The starting design was a 65-residue minibinder that laid two helices against an S-adenosylmethionine-dependent methyltransferase from Eubacteriales, with the second helix supplying most of the contacts. All structures and binding outcomes here are computed predictions, not measurements.

Target sequence: MDISYSVKPIGRVRSDDGGFRLELDPAYRPAMAGLEGFGYLNILWWFSGCDDARSRENLVERSPYARGPERLGVFATRSPMRPNPLALSCAAVTRFDPKAGVIGLSYIDAEDGSPLLDLKPYTPSLDRVEDPPLPVWCAHWPRDVESSGDFPWEDEFNF

Starting design: MTRIEELQRAFFKVARLIKEEFEKRYEDSGDNSDEVLIEYKKAMAIFKFFFRSIIEKEVKEERRR

Co-folded model of the target and the binder:
Amino acid sequence: MDISYSVKPIGRVRSDDGGFRLELDPAYRPAMAGLEGFGYLNILWWFSGCDDARSRENLVERSPYARGPERLGVFATRSPMRPNPLALSCAAVTRFDPKAGVIGLSYIDAEDGSPLLDLKPYTPSLDRVEDPPLPVWCAHWPRDVESSGDFPWEDEFNF
Amino acid sequence: MTRIEELQRAFFKVARLIKEEFEKRYEDSGDNSDEVLIEYKKAMAIFKFFFRSIIEKEVKEERRR
């Protein structure tokens, strides 16, 4: 008998013509105290579209990257089809309105209305690793988000 | 309107146009529907990486001021 754990959404991720933002439910807005001034957040949210049993049974991707192995375990990917459809995103804060429970974001790749599970401040001492070793097949990928747009990703993805 | 807001509005407009083009091609695809879907996903992934890079550079510029 496996142990399971439960989480409760603390709000929603919004992704619409009003931009990208987090909307915290009123009960959790007090937890925003002291968050103002952090420029980036690590955001945990839920891939609701991949919460079915078949998606959650997915453990291996077939050749997801052009230079990568023919079989690549989902933990070496960011695939939404994984045992627990948790998403982890890092996004810049563009607006902070604790009274309304709103945090504006530069960008987040989430479907509008996705459940927000948690957020933590990005801090360099915990989140930035200088020159991390990487597998050979992705060692040439850009070193930061700012340089990612200049990279020919169409040559790297098979999906 | 800020530059960040302009970029975000442009993102949604371009994403909608790419999706509309995908929908036309998907409707016409017959046996090739899986290939059209893969091409769409790839195009959207490339667009999203490009957008993220641009908007993060703009965030950095605004913070310097």
């Amino acid at each position: 008998m496996d142990i399971s754990y439960s989480v409760k959404p603390i709000g929603r991720v919004r992704s619409d013509d009003g931009g990208f933002r987090l909307e915290l439910d009123p009960a959790y807005r007090p937890a925003m105290a002291g968050l103002e001034g952090f420029g980036y957040l690590n955001i945990l949210w839920w891939f609701s579209g991949c919460d079915d049993a078949r998606s959650r049974e997915n453990l291996v991707e077939r050749s997801p990257y052009a230079r990568g192995p023919e079989r690549l375990g989902v933990f070496a990917t960011r695939s939404p089809m994984r045992p627990n459809p948790l998403a982890l995103s890092c996004a810049a804060v563009t607006r902070f309105d604790p009274k309304a429970g709103v945090i504006g974001l530069s960008y987040i790749d989430a479907e509008d209305g996705s459940p927000l599970l948690d957020l933590k401040p990005y801090t360099p001492s915990l989140d930035r690793v200088e020159d991390p070793p990487l597998p050979v097949w992705c060692a040439h990928w850009p070193r930061d988000v700012e340089s990612s747009g200049d990279f020919p990703w169409e040559d790297e993805f098979n999906f | 309107m800020t530059r960040i807001e302009e970029l975000q509005r442009a993102f949604f407009k371009v994403a909608r146009l790419i999706k509309e083009e995908f929908e036309k091609r998907y409707e016409d695809s017959g046996d090739n529907s899986d290939e059209v879907l893969i091409e769409y996903k790839k195009a959207m992934a490339i667009f999203k990486f490009f957008f993220r890079s641009i908007i993060e550079k703009e965030v950095k510029e605004e913070r310097r001021r």

The binder's first helix rested near the target's Phe20. Its second ran from an aromatic patch around target Trp153 and Phe157, past Tyr107 and the acidic Asp109, Glu146 and Asp150, to Tyr40. Each trial was compared with the baseline, the best design up to that point.

Trial 1 put leucine in place of the binder's Ala45, which had no steady contact, and isoleucine in place of Phe49, which lay against target Trp153 and Phe157. The pair was predicted to stabilize the complex and entered the baseline. Leu45 reached target Phe157 and Phe159, while Ile49 kept both aromatic partners and added Ser148. Fuller coverage of this hydrophobic patch probably helped, though neither change was tested alone.

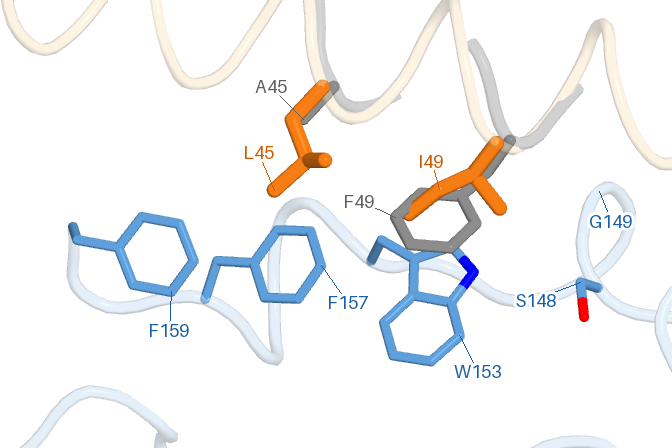
Leucine in place of Ala45 and isoleucine in place of Phe49, with old side chains gray, new ones orange, and target residues, including Trp153, Phe157 and Phe159, blue. Here and below, any dashes link polar atoms that lie close in one sampled model; the discussion ignores those that don't recur across predictions.

Trial 2 used leucine in place of Lys48, which touched target Tyr107 and formed a salt bridge with Asp109. The predicted loss was large. Leucine still met Tyr107 but could not pair with the aspartate, suggesting that the charge mattered here.

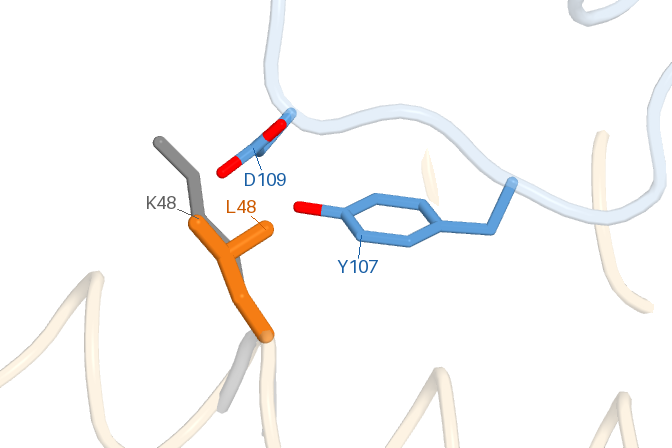
Leucine in place of Lys48, beside target Tyr107 and Asp109.

Trial 3 combined asparagine in place of Lys42, which hydrogen-bonded to the target backbone at Glu154 and Phe157, with methionine in place of Val59, a neighbor of target Ala92. It scored far below the baseline. Asn42 bonded to the target's Phe159 backbone instead, and Met59 spread to Thr94 and Ser106, while binder Ile4 lost Thr94. Either the shorter reach at 42 or crowding at 59 could have been responsible.

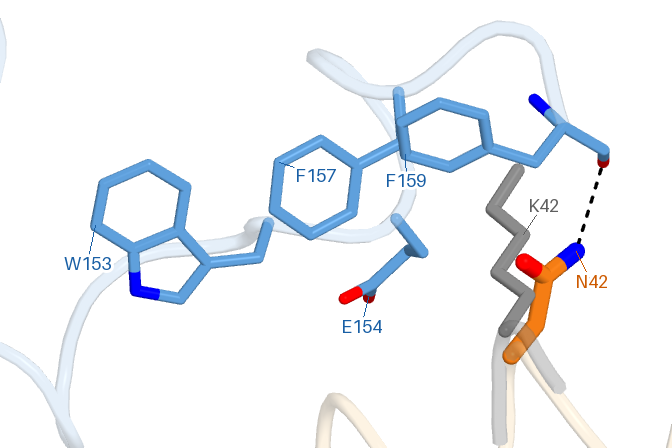
Asparagine in place of Lys42, near target Glu154, Phe157 and Phe159.

In trial 4, alanine went in place of Ile49, which contacted target Ser148, Trp153 and Phe157. This was predicted to be tolerated, but like every tie it was not kept. Alanine only grazed target Gly149 and Trp153, so a large side chain at 49 appeared dispensable.

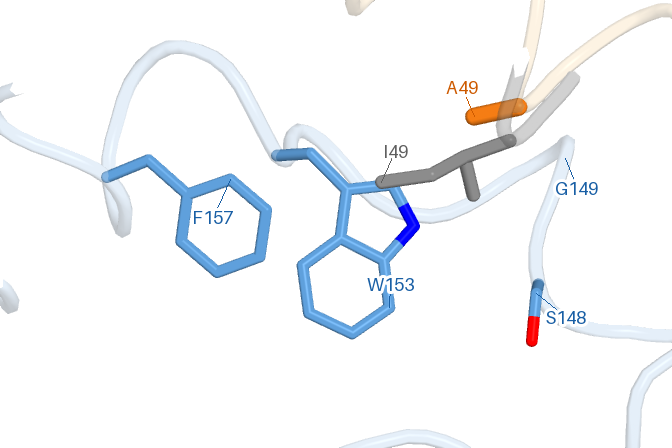
Alanine in place of Ile49, with target Ser148, Trp153 and Phe157.

Trial 5 tested arginine in place of Ile38, which only brushed target Phe159. The change was predicted to be advantageous and was carried forward. Arg38 had no steady target partner, although binder Glu56 settled against target Tyr40 farther along the helix. The contacts did not clearly explain the gain.

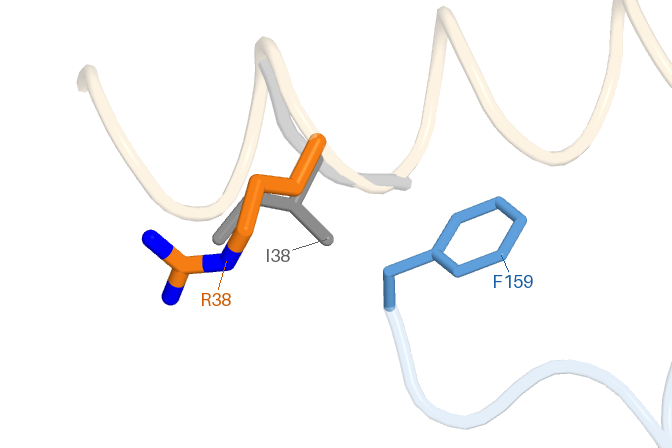
Arginine in place of Ile38, with target Phe159.

Trial 6 put lysine in place of Phe50, which grazed target Gly149, and alanine in place of Ile54, which had no lasting contact. The design scored about level with the baseline. Lys50 hydrogen-bonded to the Gly149 backbone and Ala54 stayed clear of the target, so neither original hydrophobic side chain seemed essential.

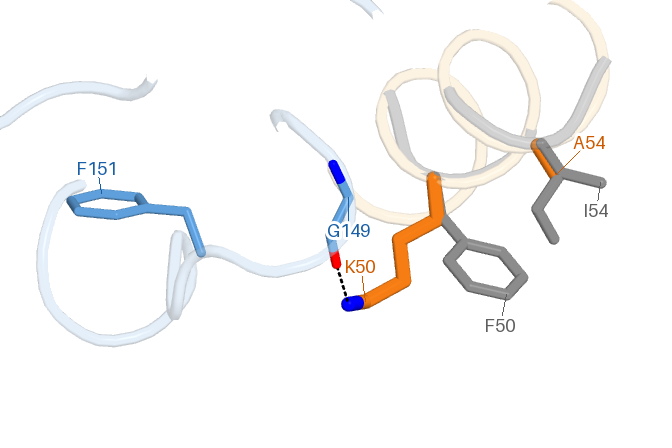
Lysine in place of Phe50 and alanine in place of Ile54, with target Gly149 and Phe151.

Trial 7 had leucine in place of Glu56, which hydrogen-bonded to target Tyr40 and lay against Val145 and the like-charged Glu146. This was predicted to destabilize the complex. Leucine kept all three neighbors but lost the hydrogen bond, and binder Arg52 lost its bond to target Cys90. The polar link to Tyr40 was probably worth more than relief from charge repulsion, even with new hydrogen bonds forming elsewhere.

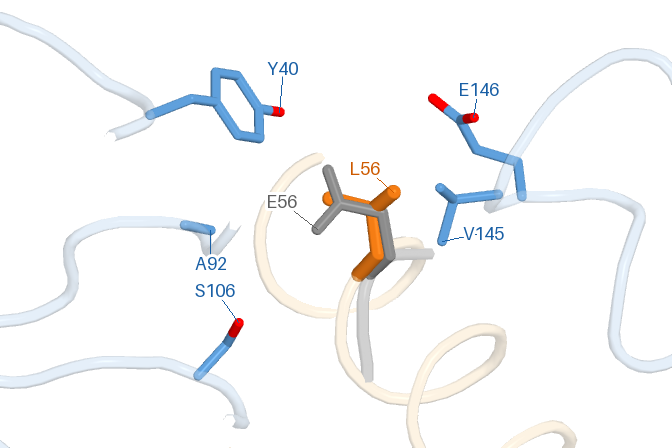
Leucine in place of Glu56, among target Tyr40, Val145 and Glu146.

Trial 8 paired valine in place of Ile46, which touched target Trp153, Glu154 and Phe157, with lysine in place of Phe50 beside target Gly149. Neither a gain nor a loss was predicted. Lys50 made its backbone bond, and valine held the same partners as isoleucine, apparently being large enough for that spot.

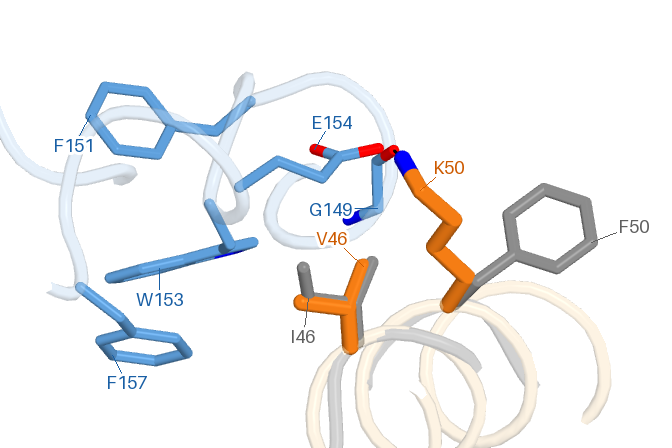
Valine in place of Ile46 and lysine in place of Phe50, with target Gly149, Trp153, Glu154 and Phe157.

Trial 9 introduced leucine in place of Arg16, which skimmed target Asp17, and methionine in place of Phe51, which leaned on target Tyr107. Together they were predicted to be damaging. Neither new residue held a steady contact. Losing the aromatic pairing with Tyr107 was a plausible cause, but the changes were not separated.

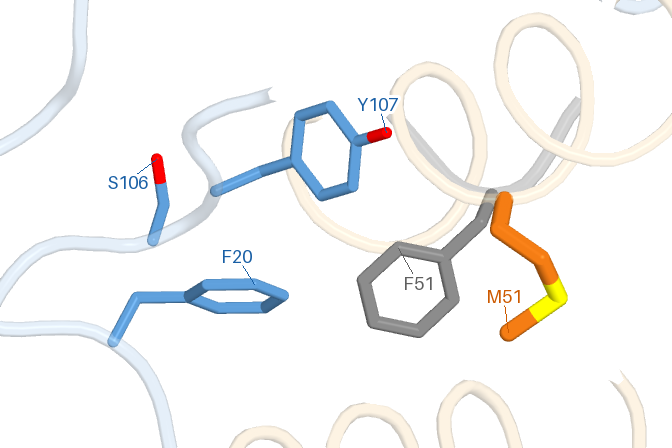
Methionine in place of Phe51, near target Phe20, Ser106 and Tyr107.

Trial 10 used leucine in place of Arg9, marginally touching target Asp17, and alanine in place of Arg52, which bonded to the target's Cys90 backbone and contacted Tyr107 and Val145. The prediction hardly moved. Leu9 had no steady partner and Ala52 kept only Tyr107, so Arg52 seemed less important than its contacts implied.

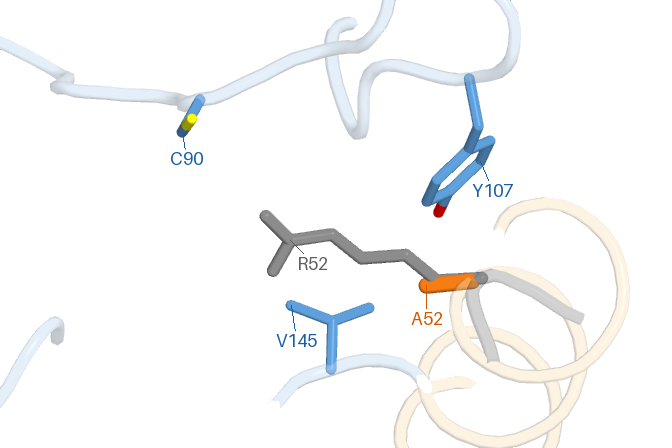
Alanine in place of Arg52, with target Cys90, Tyr107 and Val145.

In trial 11, valine went in place of Ile55, which rested on target Ser106, and lysine in place of Phe50 at the edge of target Gly149. The pair was predicted to be tolerated. Lys50 bonded as before, and Val55 still reached Ser106, which likely explained why trimming it cost little.

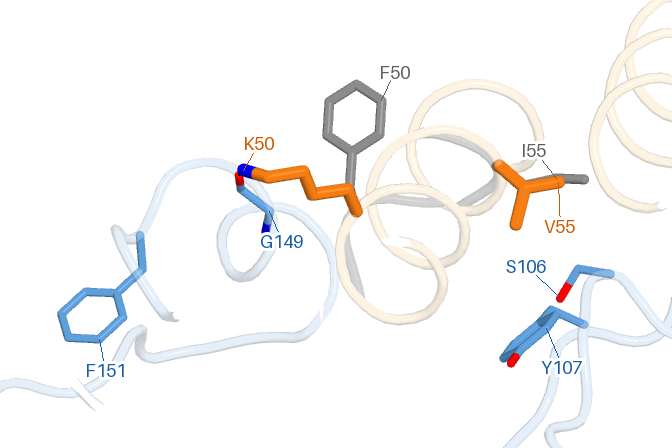
Valine in place of Ile55 and lysine in place of Phe50, with target Ser106 and Gly149.

Trial 12 isolated lysine in place of Phe50, the residue in faint contact with target Gly149. It scored on a par with the baseline. The backbone hydrogen bond appeared again, perhaps bringing no net benefit because water can satisfy such groups equally well.

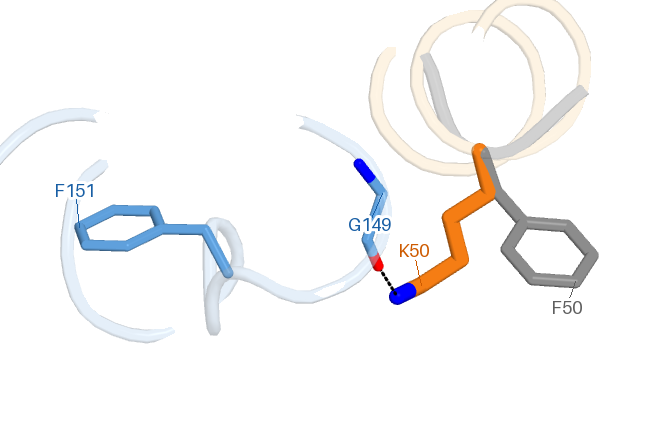
Lysine in place of Phe50, beside target Gly149 and Phe151.

Trial 13 put tyrosine in place of Lys57 and methionine in place of Lys60, whose salt bridges went to target Asp150 and Glu146, respectively. The result was a predicted loss. Tyr57 had no steady contact, and Met60 touched Glu146 without pairing with its charge. This acidic stretch probably favored positive partners, though each lysine's share was unresolved.

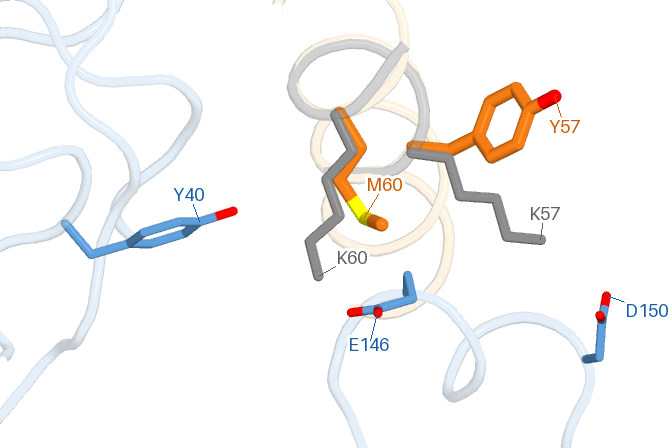
Tyrosine in place of Lys57 and methionine in place of Lys60, near target Glu146 and Asp150.

Trial 14 combined aspartate in place of Phe12, which covered target Ser15, Asp16, Asp17, Gly19 and Phe20, with leucine in place of Ile49, next to target Ser148, Trp153 and Phe157. It scored below the baseline. Leu49 retained both aromatic partners, whereas Asp12 held no steady contact, making position 12 the likelier cause.

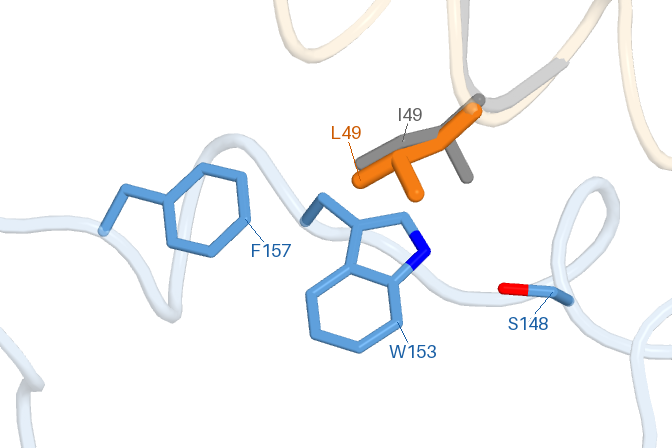
Leucine in place of Ile49, with target Ser148, Trp153 and Phe157.

Trial 15 tested glutamate in place of Asp31, a binder loop residue without steady target contact, alongside lysine in place of Phe50 near target Gly149. The predicted effect was neutral. Lys50 formed its usual bond, and Glu31 remained off the interface, where a conservative swap would be expected to matter little.

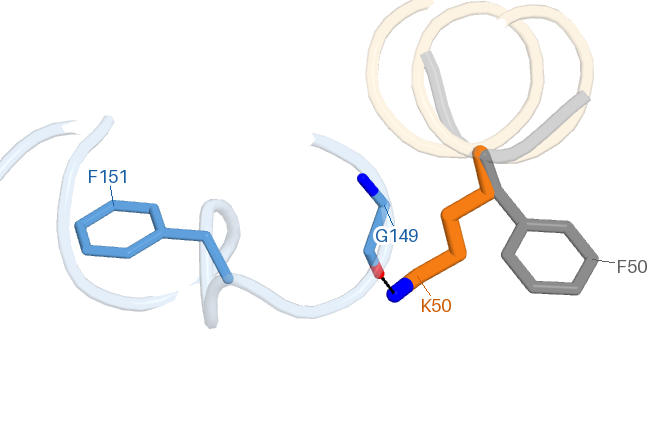
Lysine in place of Phe50, with target Gly149 and Phe151.

Trial 16 had leucine in place of Phe51, the partner of target Tyr107, and glutamine in place of Glu56, which bonded to target Tyr40. The pair was predicted to destabilize the complex severely. Both new residues kept those contacts, but binder Ile4, Gln8 and Phe11 lost touch with target Thr94, Gly19 and Tyr107, respectively. The first helix may have shifted, though neither change could be singled out.

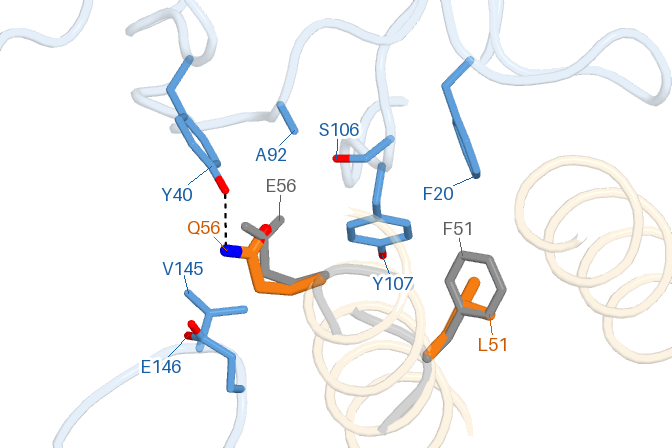
Leucine in place of Phe51 and glutamine in place of Glu56, with target Tyr40, Tyr107 and Glu146.

Trial 17 put lysine in place of both Ala15, which lacked a steady contact, and Arg52, which met target Cys90, Tyr107 and Val145. It roughly matched the baseline. Lys52 preserved the arginine's contacts, and Lys15 formed a salt bridge with target Glu111, suggesting that an extra ion pair need not bring a gain.

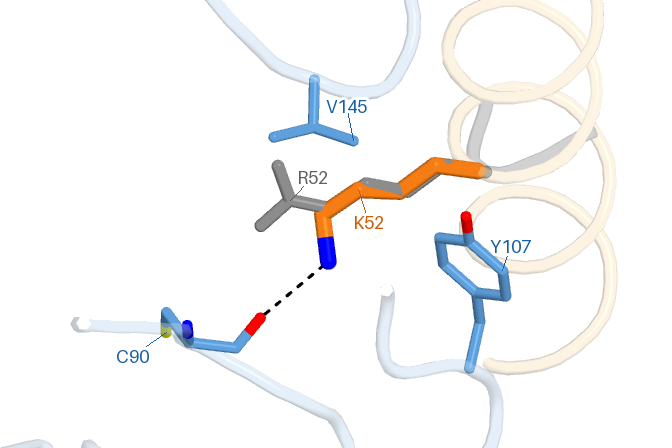
Lysine in place of Arg52, beside target Cys90, Tyr107 and Val145.

Trial 18 used only aspartate in place of Phe12, the ring lying across the target's turn from Ser15 to Phe20. The change was predicted to be damaging. Asp12 gave up that packing and brought a negative charge close to target Asp17, probably enough to account for trial 14 as well.

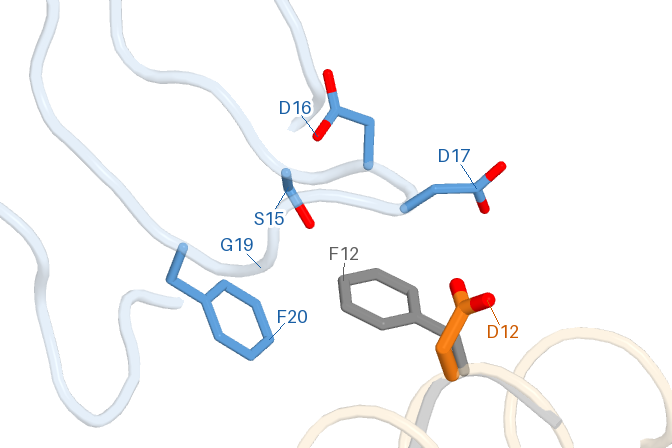
Aspartate in place of Phe12, near target Ser15, Asp16, Asp17 and Phe20.

The best design came from trial 5, with arginine in place of Ile38, leucine in place of Ala45 and isoleucine in place of Phe49. It scored far above the start, and its interface was predicted with confidence.

Final design: MTRIEELQRAFFKVARLIKEEFEKRYEDSGDNSDEVLREYKKAMLIFKIFFRSIIEKEVKEERRR

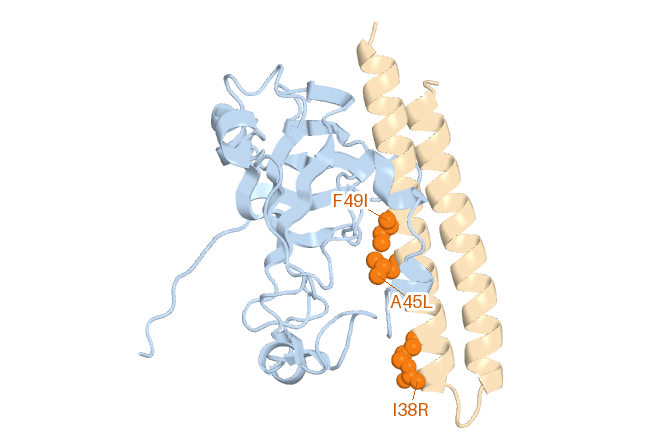
The final complex, with the target pale blue, the binder pale orange and the side chains that differ from the start as orange spheres.

For this target, the predictions favored aliphatic side chains at binder positions 45, 46 and 49 over target Trp153, Phe157 and Phe159, with room for smaller ones at 46 or 49. They also preferred arginine to isoleucine at 38, for unclear reasons. Single changes supported keeping the binder's Phe12 ring against the target's Ser15 to Phe20 turn, a positive Lys48 at target Asp109, and a hydrogen-bonding Glu56 at target Tyr40. Paired changes pointed less certainly to keeping binder Lys42, Phe51, Lys57, Val59 and Lys60.

The predictions disfavored trading the charged partners of target Asp109, Glu146, Asp150 and Tyr40 for hydrophobic residues, or putting an acid at binder position 12. Binder positions 50, 52, 54 and 55 accepted the changes tried, and new polar contacts from 15 or 50 brought no predicted gain.